The starting design is a nanobody modelled against a phage protein from Staphylococcaceae.

Starting design: QLQLVESGGGLVQPGGSLRLSCAASGFDSDVLFYAWVRQPHGKGLEYIATIRGRDGSTYYSDSVKGRFTISRDNAKNTLYLQMNSLKPEDTAMYYCARLDGNTDPDKAYKGQGTQVTVSS

Target: MNYFLAIFKGKETDIKIITETKVIDEKSVSVPSHNYVKSLAEEIIELSHQNNLFHNDIKGIGLNIDDPEHIGYNSVESLKNDMTSTFGFEAIIDNDYEDLLVQLMK

Structure prediction before any mutation:
């Protein structure tokens, strides 16, 4: 199964396409905080298309972020809802990278 | 109001070529991608080609790569799919779609579709 993974680092976000066993592709991108979710979608969907992966090839998206307020969200739940609506599949948000991966791949 | 109208489908022999058109009533600057999606009879929708709204980069599923070409004519507000080396397994209803939010092909805004049948 293929998954989207984003790691918020402030000025940069690391985006990855992963499986249970490997990283298919990855890059660091500058994603504006004021329009974060739509800007993230543009970058990670393009990375997906560059690898010949389309919506039905992706099971979910994970975002590793300490504090949703860094990108203008009041709560994890409001960020999760916006991401789920934008990507069209379930979004998992967690500040613990290992817990994020367990939830995403379950 | 955006409208998408597909045309150019028909019956063609294996190995043949066909060009599909998608007339749009207008393009939105917020569109991430335009796409061709197909649905073989009794199966789910699948994306086969996409074109990035911002810079025109094109991407293809493995099933059509090297045989199909997506293109866009901005002056005519028209999206095209050139289909070469057609196979019976390309038989499907073909839709054009826009991806400006939810990318689920079942939920994508798309036209009525145009049937392509590849048969001897």
């Amino acid at each position: 199964m293929n998954y989207f993974l984003a790691i918020f680092k402030g000025k940069e976000t690391d985006i990855k396409i992963i499986t249970e066993t490997k990283v298919i592709d990855e890059k660091s991108v500058s994603v504006p905080s004021h329009n974060y979710v739509k800007s993230l979608a543009e970058e990670i969907i393009e990375l997906s298309h560059q690898n010949n992966l389309f919506h039905n090839d992706i099971k979910g998206i994970g975002l590793n972020i300490d504090d949703p307020e860094h990108i203008g969200y009041n709560s994890v739940e409001s960020l999760k809802n916006d991401m789920t609506s934008t990507f069209g599949f379930e979004a998992i948000i967690d500040n613990d990278y290992e817990d994020l991966l367990v939830q995403l791949m379950k | 109001q955006l409208q998408l109208v597909e045309s150019g489908g028909g019956l063609v022999q294996p190995g043949g070529s066909l060009r599909l058109s998608c007339a749009a009533s207008g393009f939105d600057s917020d569109v991430l991608f335009y796409a061709w999606v197909r649905q073989p009879h009794g199966k789910g929708l699948e994306y086969i080609a996409t074109i990035r709204g911002r810079d025109g980069s094109t991407y293809y599923s493995d099933s059509v790569k090297g045989r199909f070409t997506i293109s866009r004519d901005n002056a005519k507000n028209t999206l095209y799919l050139q289909m070469n080396s057609l196979k019976p397994e390309d038989t499907a209803m073909y839709y054009c779609a826009r991806l400006d939010g939810n990318t689920d092909p079942d939920k994508a805004y798309k036209g009525q579709g145009t049937q392509v049948t590849v048969s001897s």

The nanobody lies along a target helix. Binder R52 and R54 form salt bridges with its glutamates, while binder F33, T50 and Y59 gather around target H49. Binder residues 103 to 105 meet the neighbouring stretch around target H55.

Every structure and binding outcome here comes from computation, not experiment. Each variant is compared with the template, the best design so far, which is initially the starting design. All substitutions are in the binder.

## Variant 1

Q: What follows from L to K at position 32 and P to N at position 105?

A: The pair is predicted to be strongly deleterious. In the template, L32 rests against target E42, and P105 against target H55 and N56. The variant has no reliable placement, and neither substitution can be blamed alone.

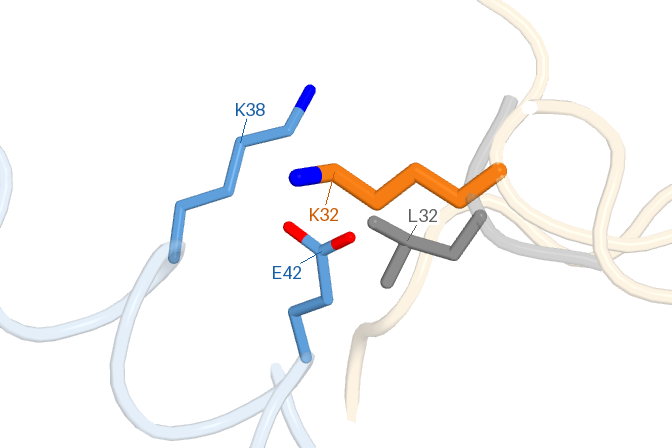
L to K at position 32, overlaid on the template's pose, with the old side chain gray, the new orange, and target K38 and E42 blue. In every panel, a dashed line is a polar contact in that particular model; the text follows the consensus of the predictions, so the two can differ.

## Variant 2

Q: What does P to D at position 105 do?

A: It is predicted to impair binding severely, leaving the pose uncertain. Aspartate probably cannot replace the rigid, nonpolar ring that lies against target H55 and N56.

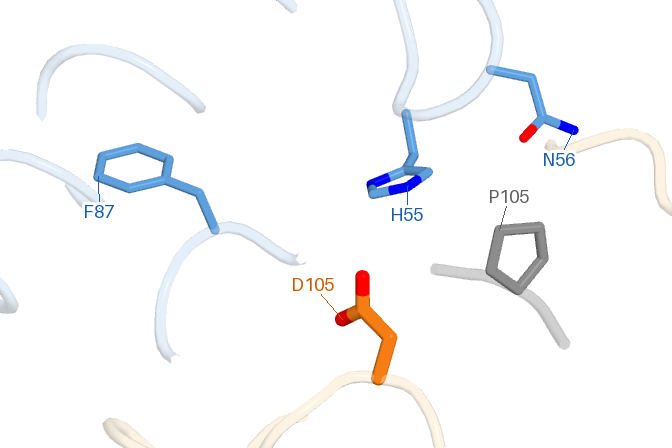
P to D at position 105, overlaid on the template's pose, near target H55, N56 and F87.

## Variant 3

Q: How do D to I at position 30 and Y to S at position 59 fare?

A: Predicted binding is much worse. D30's backbone hydrogen-bonds to target K38, while Y59 hydrogen-bonds to target E46 and lies against H49 and Q50. Serine may be too short to do likewise, but no dependable complex emerges.

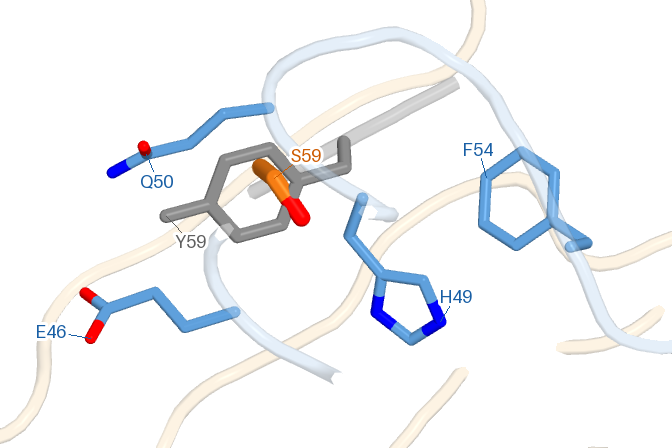
Y to S at position 59, near target E46, H49, Q50 and F54.

## Variant 4

Q: What about D to P at position 30?

A: This is predicted to be highly deleterious, with no settled pose. Replacing aspartate may disturb the backbone that bonds to target K38, or remove a helpful charge near that lysine.

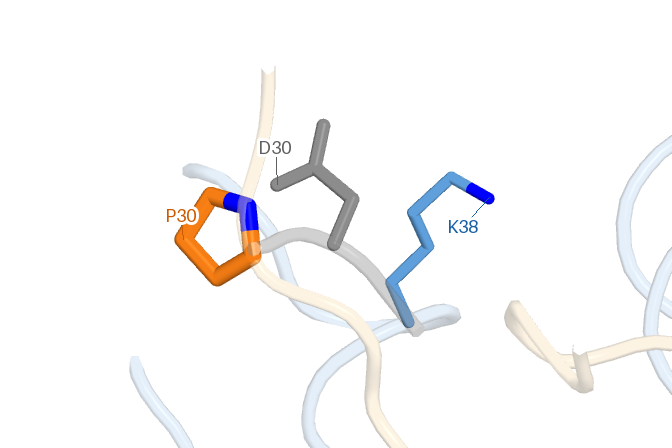
D to P at position 30, near target K38.

## Variant 5

Q: What comes of D to Y at position 30 with T to S at position 50?

A: They are predicted to impair binding, and the new contacts are uncertain. T50 hydrogen-bonds to target H49 and touches both H49 and F54. Serine keeps the hydroxyl but lacks the methyl, which may loosen that fit, though the substitution beside target K38 could also be responsible.

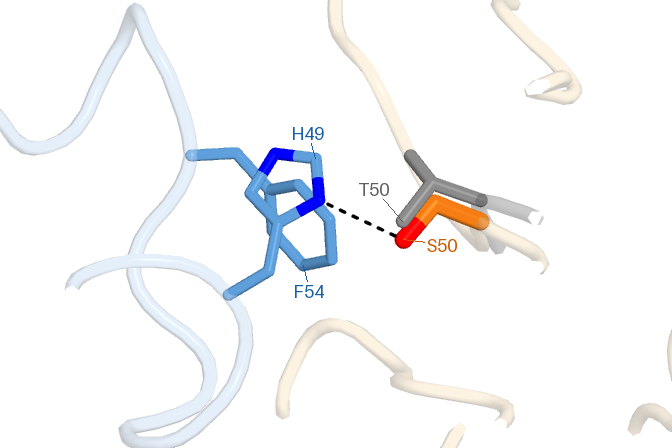
T to S at position 50, near target H49 and F54.

## Variant 6

Q: And T to A at position 50 with Y to E at position 59?

A: A large loss of binding is predicted, without a credible pose. Both original residues contact target H49. Alanine lacks threonine's hydrogen-bonding hydroxyl, and glutamate may repel target E46, the tyrosine's former partner.

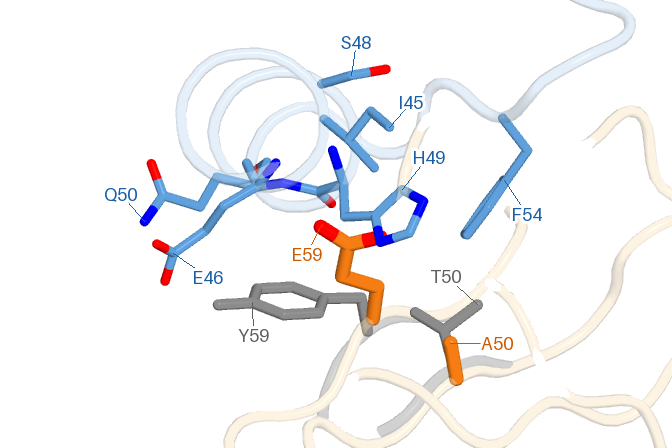
T to A at position 50 and Y to E at position 59, overlaid on the template's pose, near target E46, H49 and F54.

## Variant 7

Q: What results from L to A at position 32 and F to D at position 33?

A: The combination is predicted to be very deleterious and cannot be placed reliably. F33 lies across target I45, E46 and H49, so aspartate would trade aromatic packing for a negative charge beside a glutamate. Alanine may also lose L32's contact with target E42.

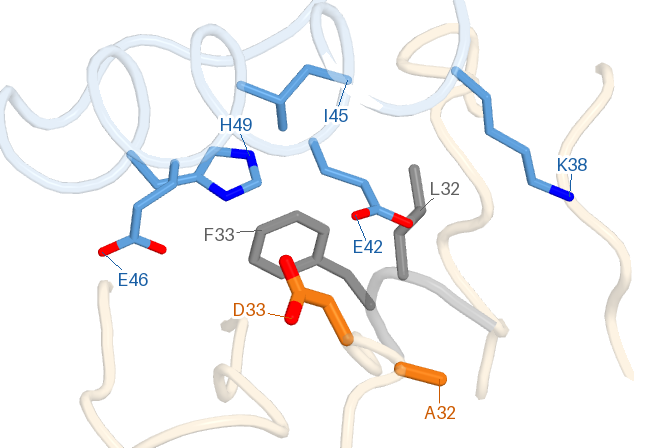
L to A at position 32 and F to D at position 33, near target E42, I45, E46 and H49.

## Variant 8

Q: How does F to R at position 33 fare?

A: It is predicted to impair binding greatly, with no clear pose. Although arginine could complement target E46, the patch that includes I45 and H49 seems to prefer phenylalanine's ring.

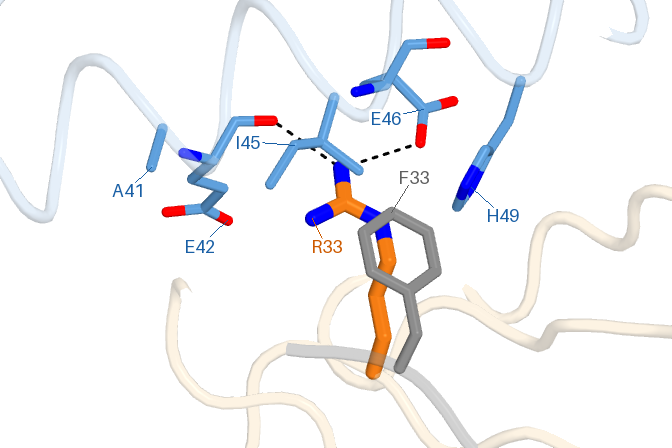
F to R at position 33, near target E42, I45, E46 and H49.

## Variant 9

Q: What does D to N at position 104 do?

A: It is predicted to be neutral and is not kept. N104 still touches target H55, although the backbone hydrogen bond is lost, as is binder T103's packing there. The negative charge appears dispensable.

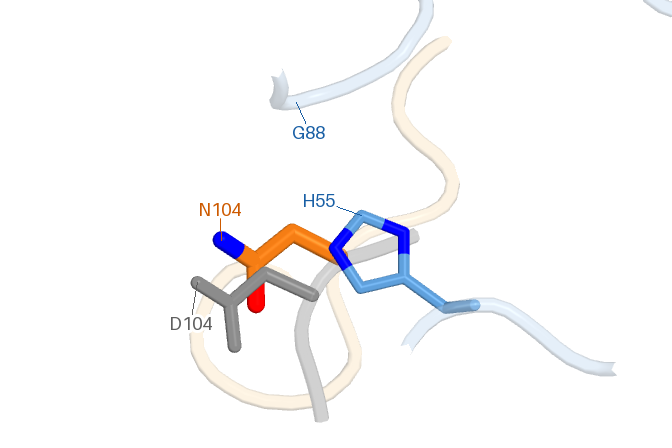
D to N at position 104, near target H55 and G88.

## Variant 10

Q: What if F to R at position 33 accompanies R to H at position 52?

A: Predicted binding falls sharply, and the pose is unresolved. R33 is already unfavorable alone. Histidine, shorter and mostly uncharged, probably forfeits R52's salt bridges to target E42 and E46, but its separate cost is unknown.

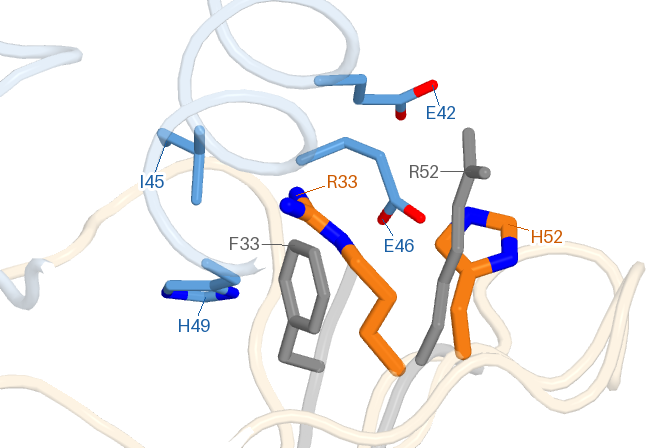
F to R at position 33 and R to H at position 52, near target E42, I45, E46 and H49.

## Variant 11

Q: What about D to T at position 104?

A: This substitution is predicted to be deleterious. No trustworthy pose results, but threonine's branching near the backbone may disfavor the loop shape that holds D104 against target H55.

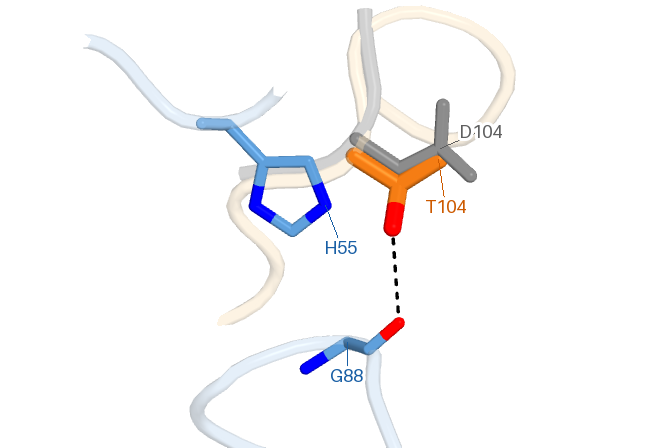
D to T at position 104, near target H55 and G88.

## Variant 12

Q: How do D to K at position 30 and L to I at position 32 fare?

A: Together they are predicted to impair binding, leaving the placement doubtful. Lysine may repel target K38, which D30 contacts, or isoleucine may fit target E42 less well than leucine.

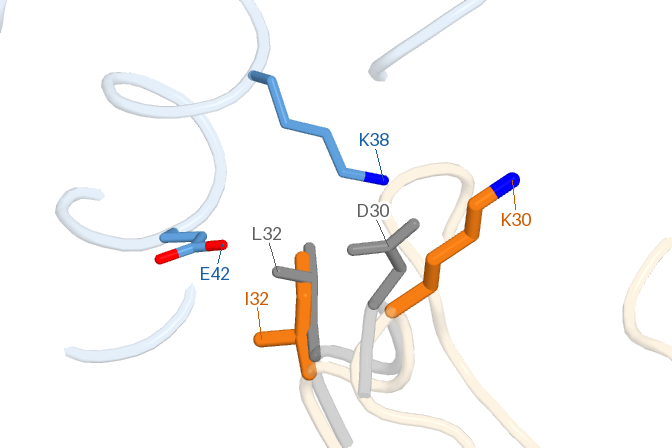
D to K at position 30 and L to I at position 32, near target K38 and E42.

## Variant 13

Q: What follows from F to T at position 33 and N to Q at position 102?

A: The predicted effect is strongly deleterious, with no convincing pose. N102 only grazes target S85, T86 and G88, so losing F33's packing on the helix is the likelier cause, though it is not isolated.

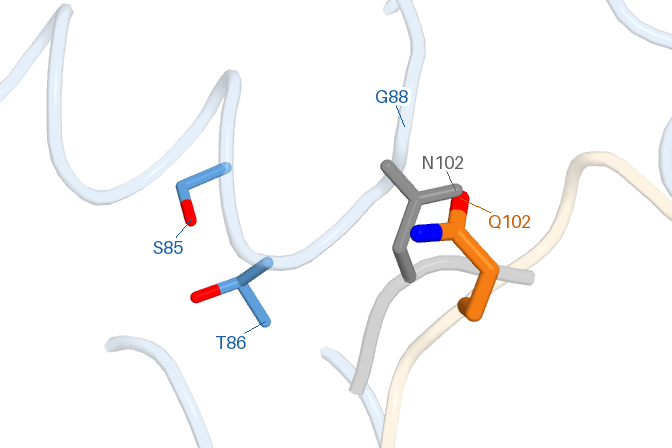
N to Q at position 102, overlaid on the template's pose, near target S85, T86 and G88.

## Variant 14

Q: And F to M at position 33?

A: Methionine is predicted to impair binding severely, and its contacts cannot be assigned. Hydrophobicity alone seems insufficient: target I45, E46 and H49 apparently favor a flat ring.

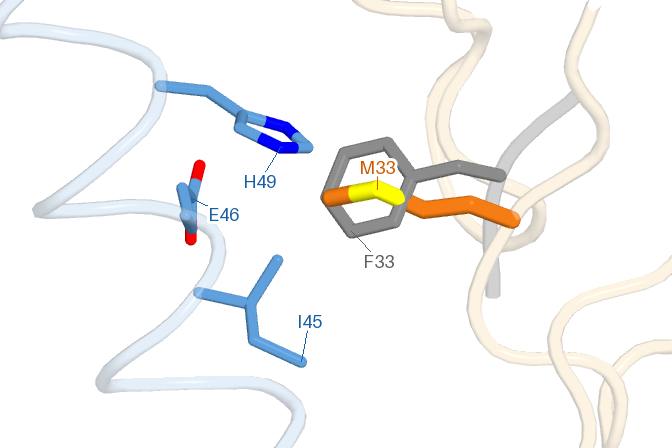
F to M at position 33, near target I45, E46 and H49.

## Variant 15

Q: What comes of N to Y at position 102 with T to N at position 103?

A: The pair is predicted to improve binding and becomes the template. Where N102 hardly reaches the target, Y102 nestles among target F4, I45, F54, H55, I58, F87 and F89. It hydrogen-bonds to target S48 and the backbone of F54 and H55, while its own backbone bonds to target H55 and T86.

N103 gives up threonine's hydrogen bonds to target H55 and F87, and binder Y47 leaves H55. Binder L32 and D100 gain contacts with target K38, and binder R54 with target E43. Tyrosine filling a hydrophobic pocket with partners for its hydroxyl plausibly explains the gain, but neither substitution is tested alone.

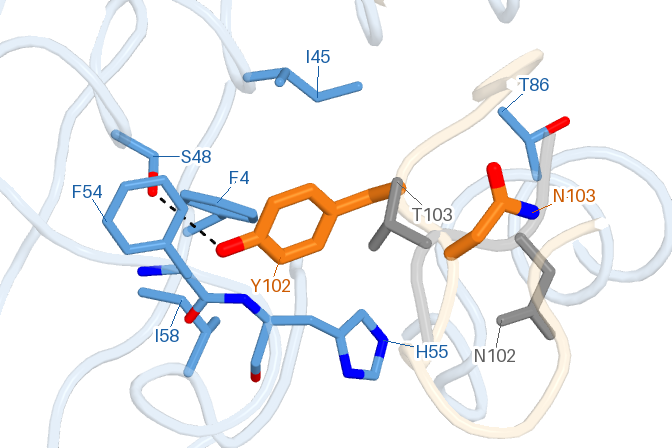
N to Y at position 102 and T to N at position 103, with the old binder overlaid on the new pose, near target F4, I45, S48, H55 and I58.

## Variant 16

Q: What results from L to K at position 32 and Y to Q at position 59?

A: They are predicted to be strongly deleterious, and the complex is poorly defined. L32 now touches target K38, A41 and E42, so lysine might meet repulsion from K38. Glutamine may also fail to replace Y59's broad contact with target E46, H49 and Q50.

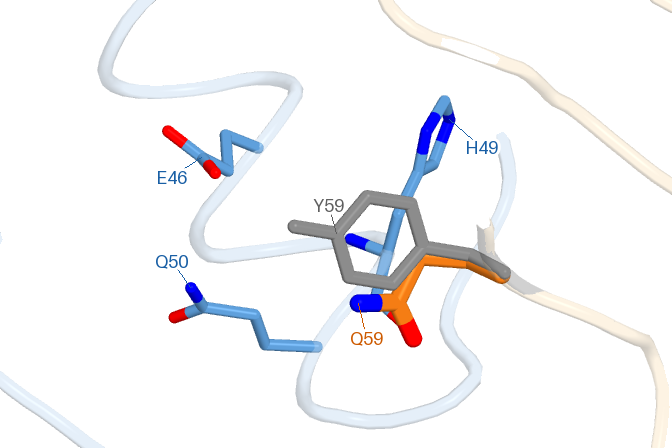
Y to Q at position 59, overlaid on the template's pose, near target E46, H49 and Q50.

## Variant 17

Q: What does D to P at position 104 do?

A: It is predicted to be beneficial and is carried forward. Proline keeps aspartate's contact with target H55 and adds G88, perhaps also steadying the loop. Binder K65 gains a hydrogen bond to target N52, while binder R52 loses a salt bridge to target E43 and Y102 stops packing against target F54.

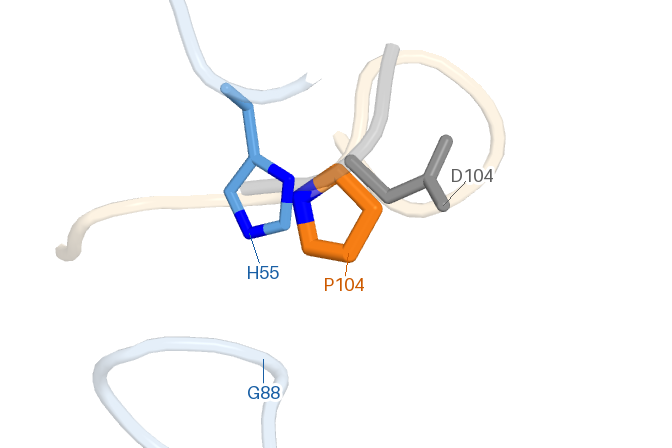
D to P at position 104, near target H55 and G88.

## Variant 18

Q: How do S to K at position 57 and N to T at position 103 fare?

A: They are predicted to impair binding greatly. K57 forms a salt bridge with target E46, which serine only brushes, but binder R52 loses its bridge to target E42 and Y59 its packing against E46. Position 103 stays marginal. Lysine may disrupt an established network, although threonine could contribute.

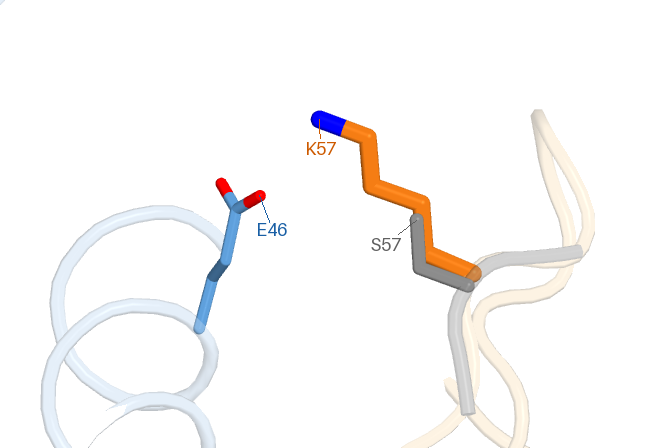
S to K at position 57, near target E46.

## Variant 19

Q: What about Y to F at position 34 with G to R at position 53?

A: This pair is predicted to improve binding and joins the template. Neither position contacts the target consistently, before or after, so direct contacts do not explain the result. Binder Y102 gains packing against target S48, and P105 against target N56, suggesting an indirect effect.

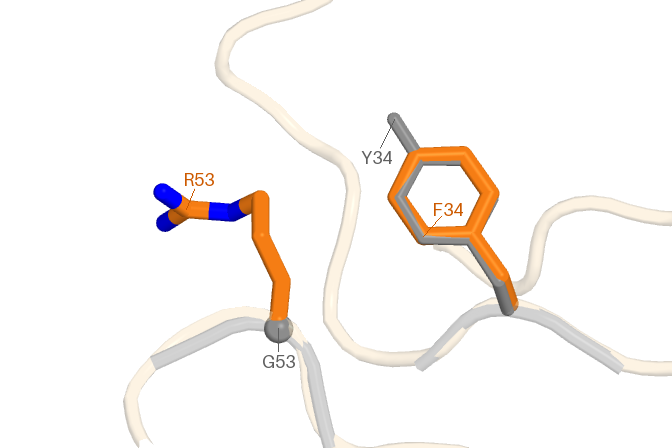
Y to F at position 34 and G to R at position 53, with no target residue close enough to show.

## The resulting design

The best design, predicted to bind far better than the start, carries Y to F at position 34, G to R at position 53, N to Y at position 102, T to N at position 103 and D to P at position 104.

Final sequence: QLQLVESGGGLVQPGGSLRLSCAASGFDSDVLFFAWVRQPHGKGLEYIATIRRRDGSTYYSDSVKGRFTISRDNAKNTLYLQMNSLKPEDTAMYYCARLDGYNPPDKAYKGQGTQVTVSS

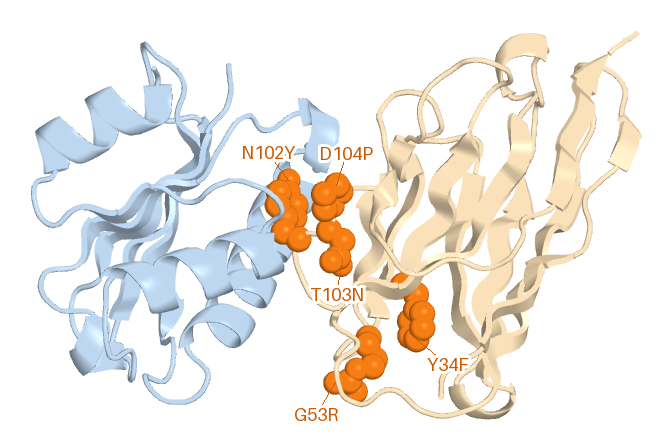
The final complex, with the target pale blue, the binder pale orange and substituted side chains as orange spheres.

The predictions favor a binder with tyrosine at 102, reaching into the pocket lined by target F4, I45, I58, F87 and F89, and prolines at 104 and 105 against target H55 and N56. Along the helix, they favor keeping the binder's aromatic F33 and Y59 and small, hydroxyl-bearing T50 around target H49, its R52 and R54 opposite the glutamates, and its D30 and L32 near target K38. Support for several of these rests on contacts or paired substitutions alone.

The predictions disfavor replacing the ring at binder position 33, even with methionine, and placing proline at 30, threonine at 104 or aspartate at 105. They also caution against adding a salt bridge to target E46 at the expense of existing contacts.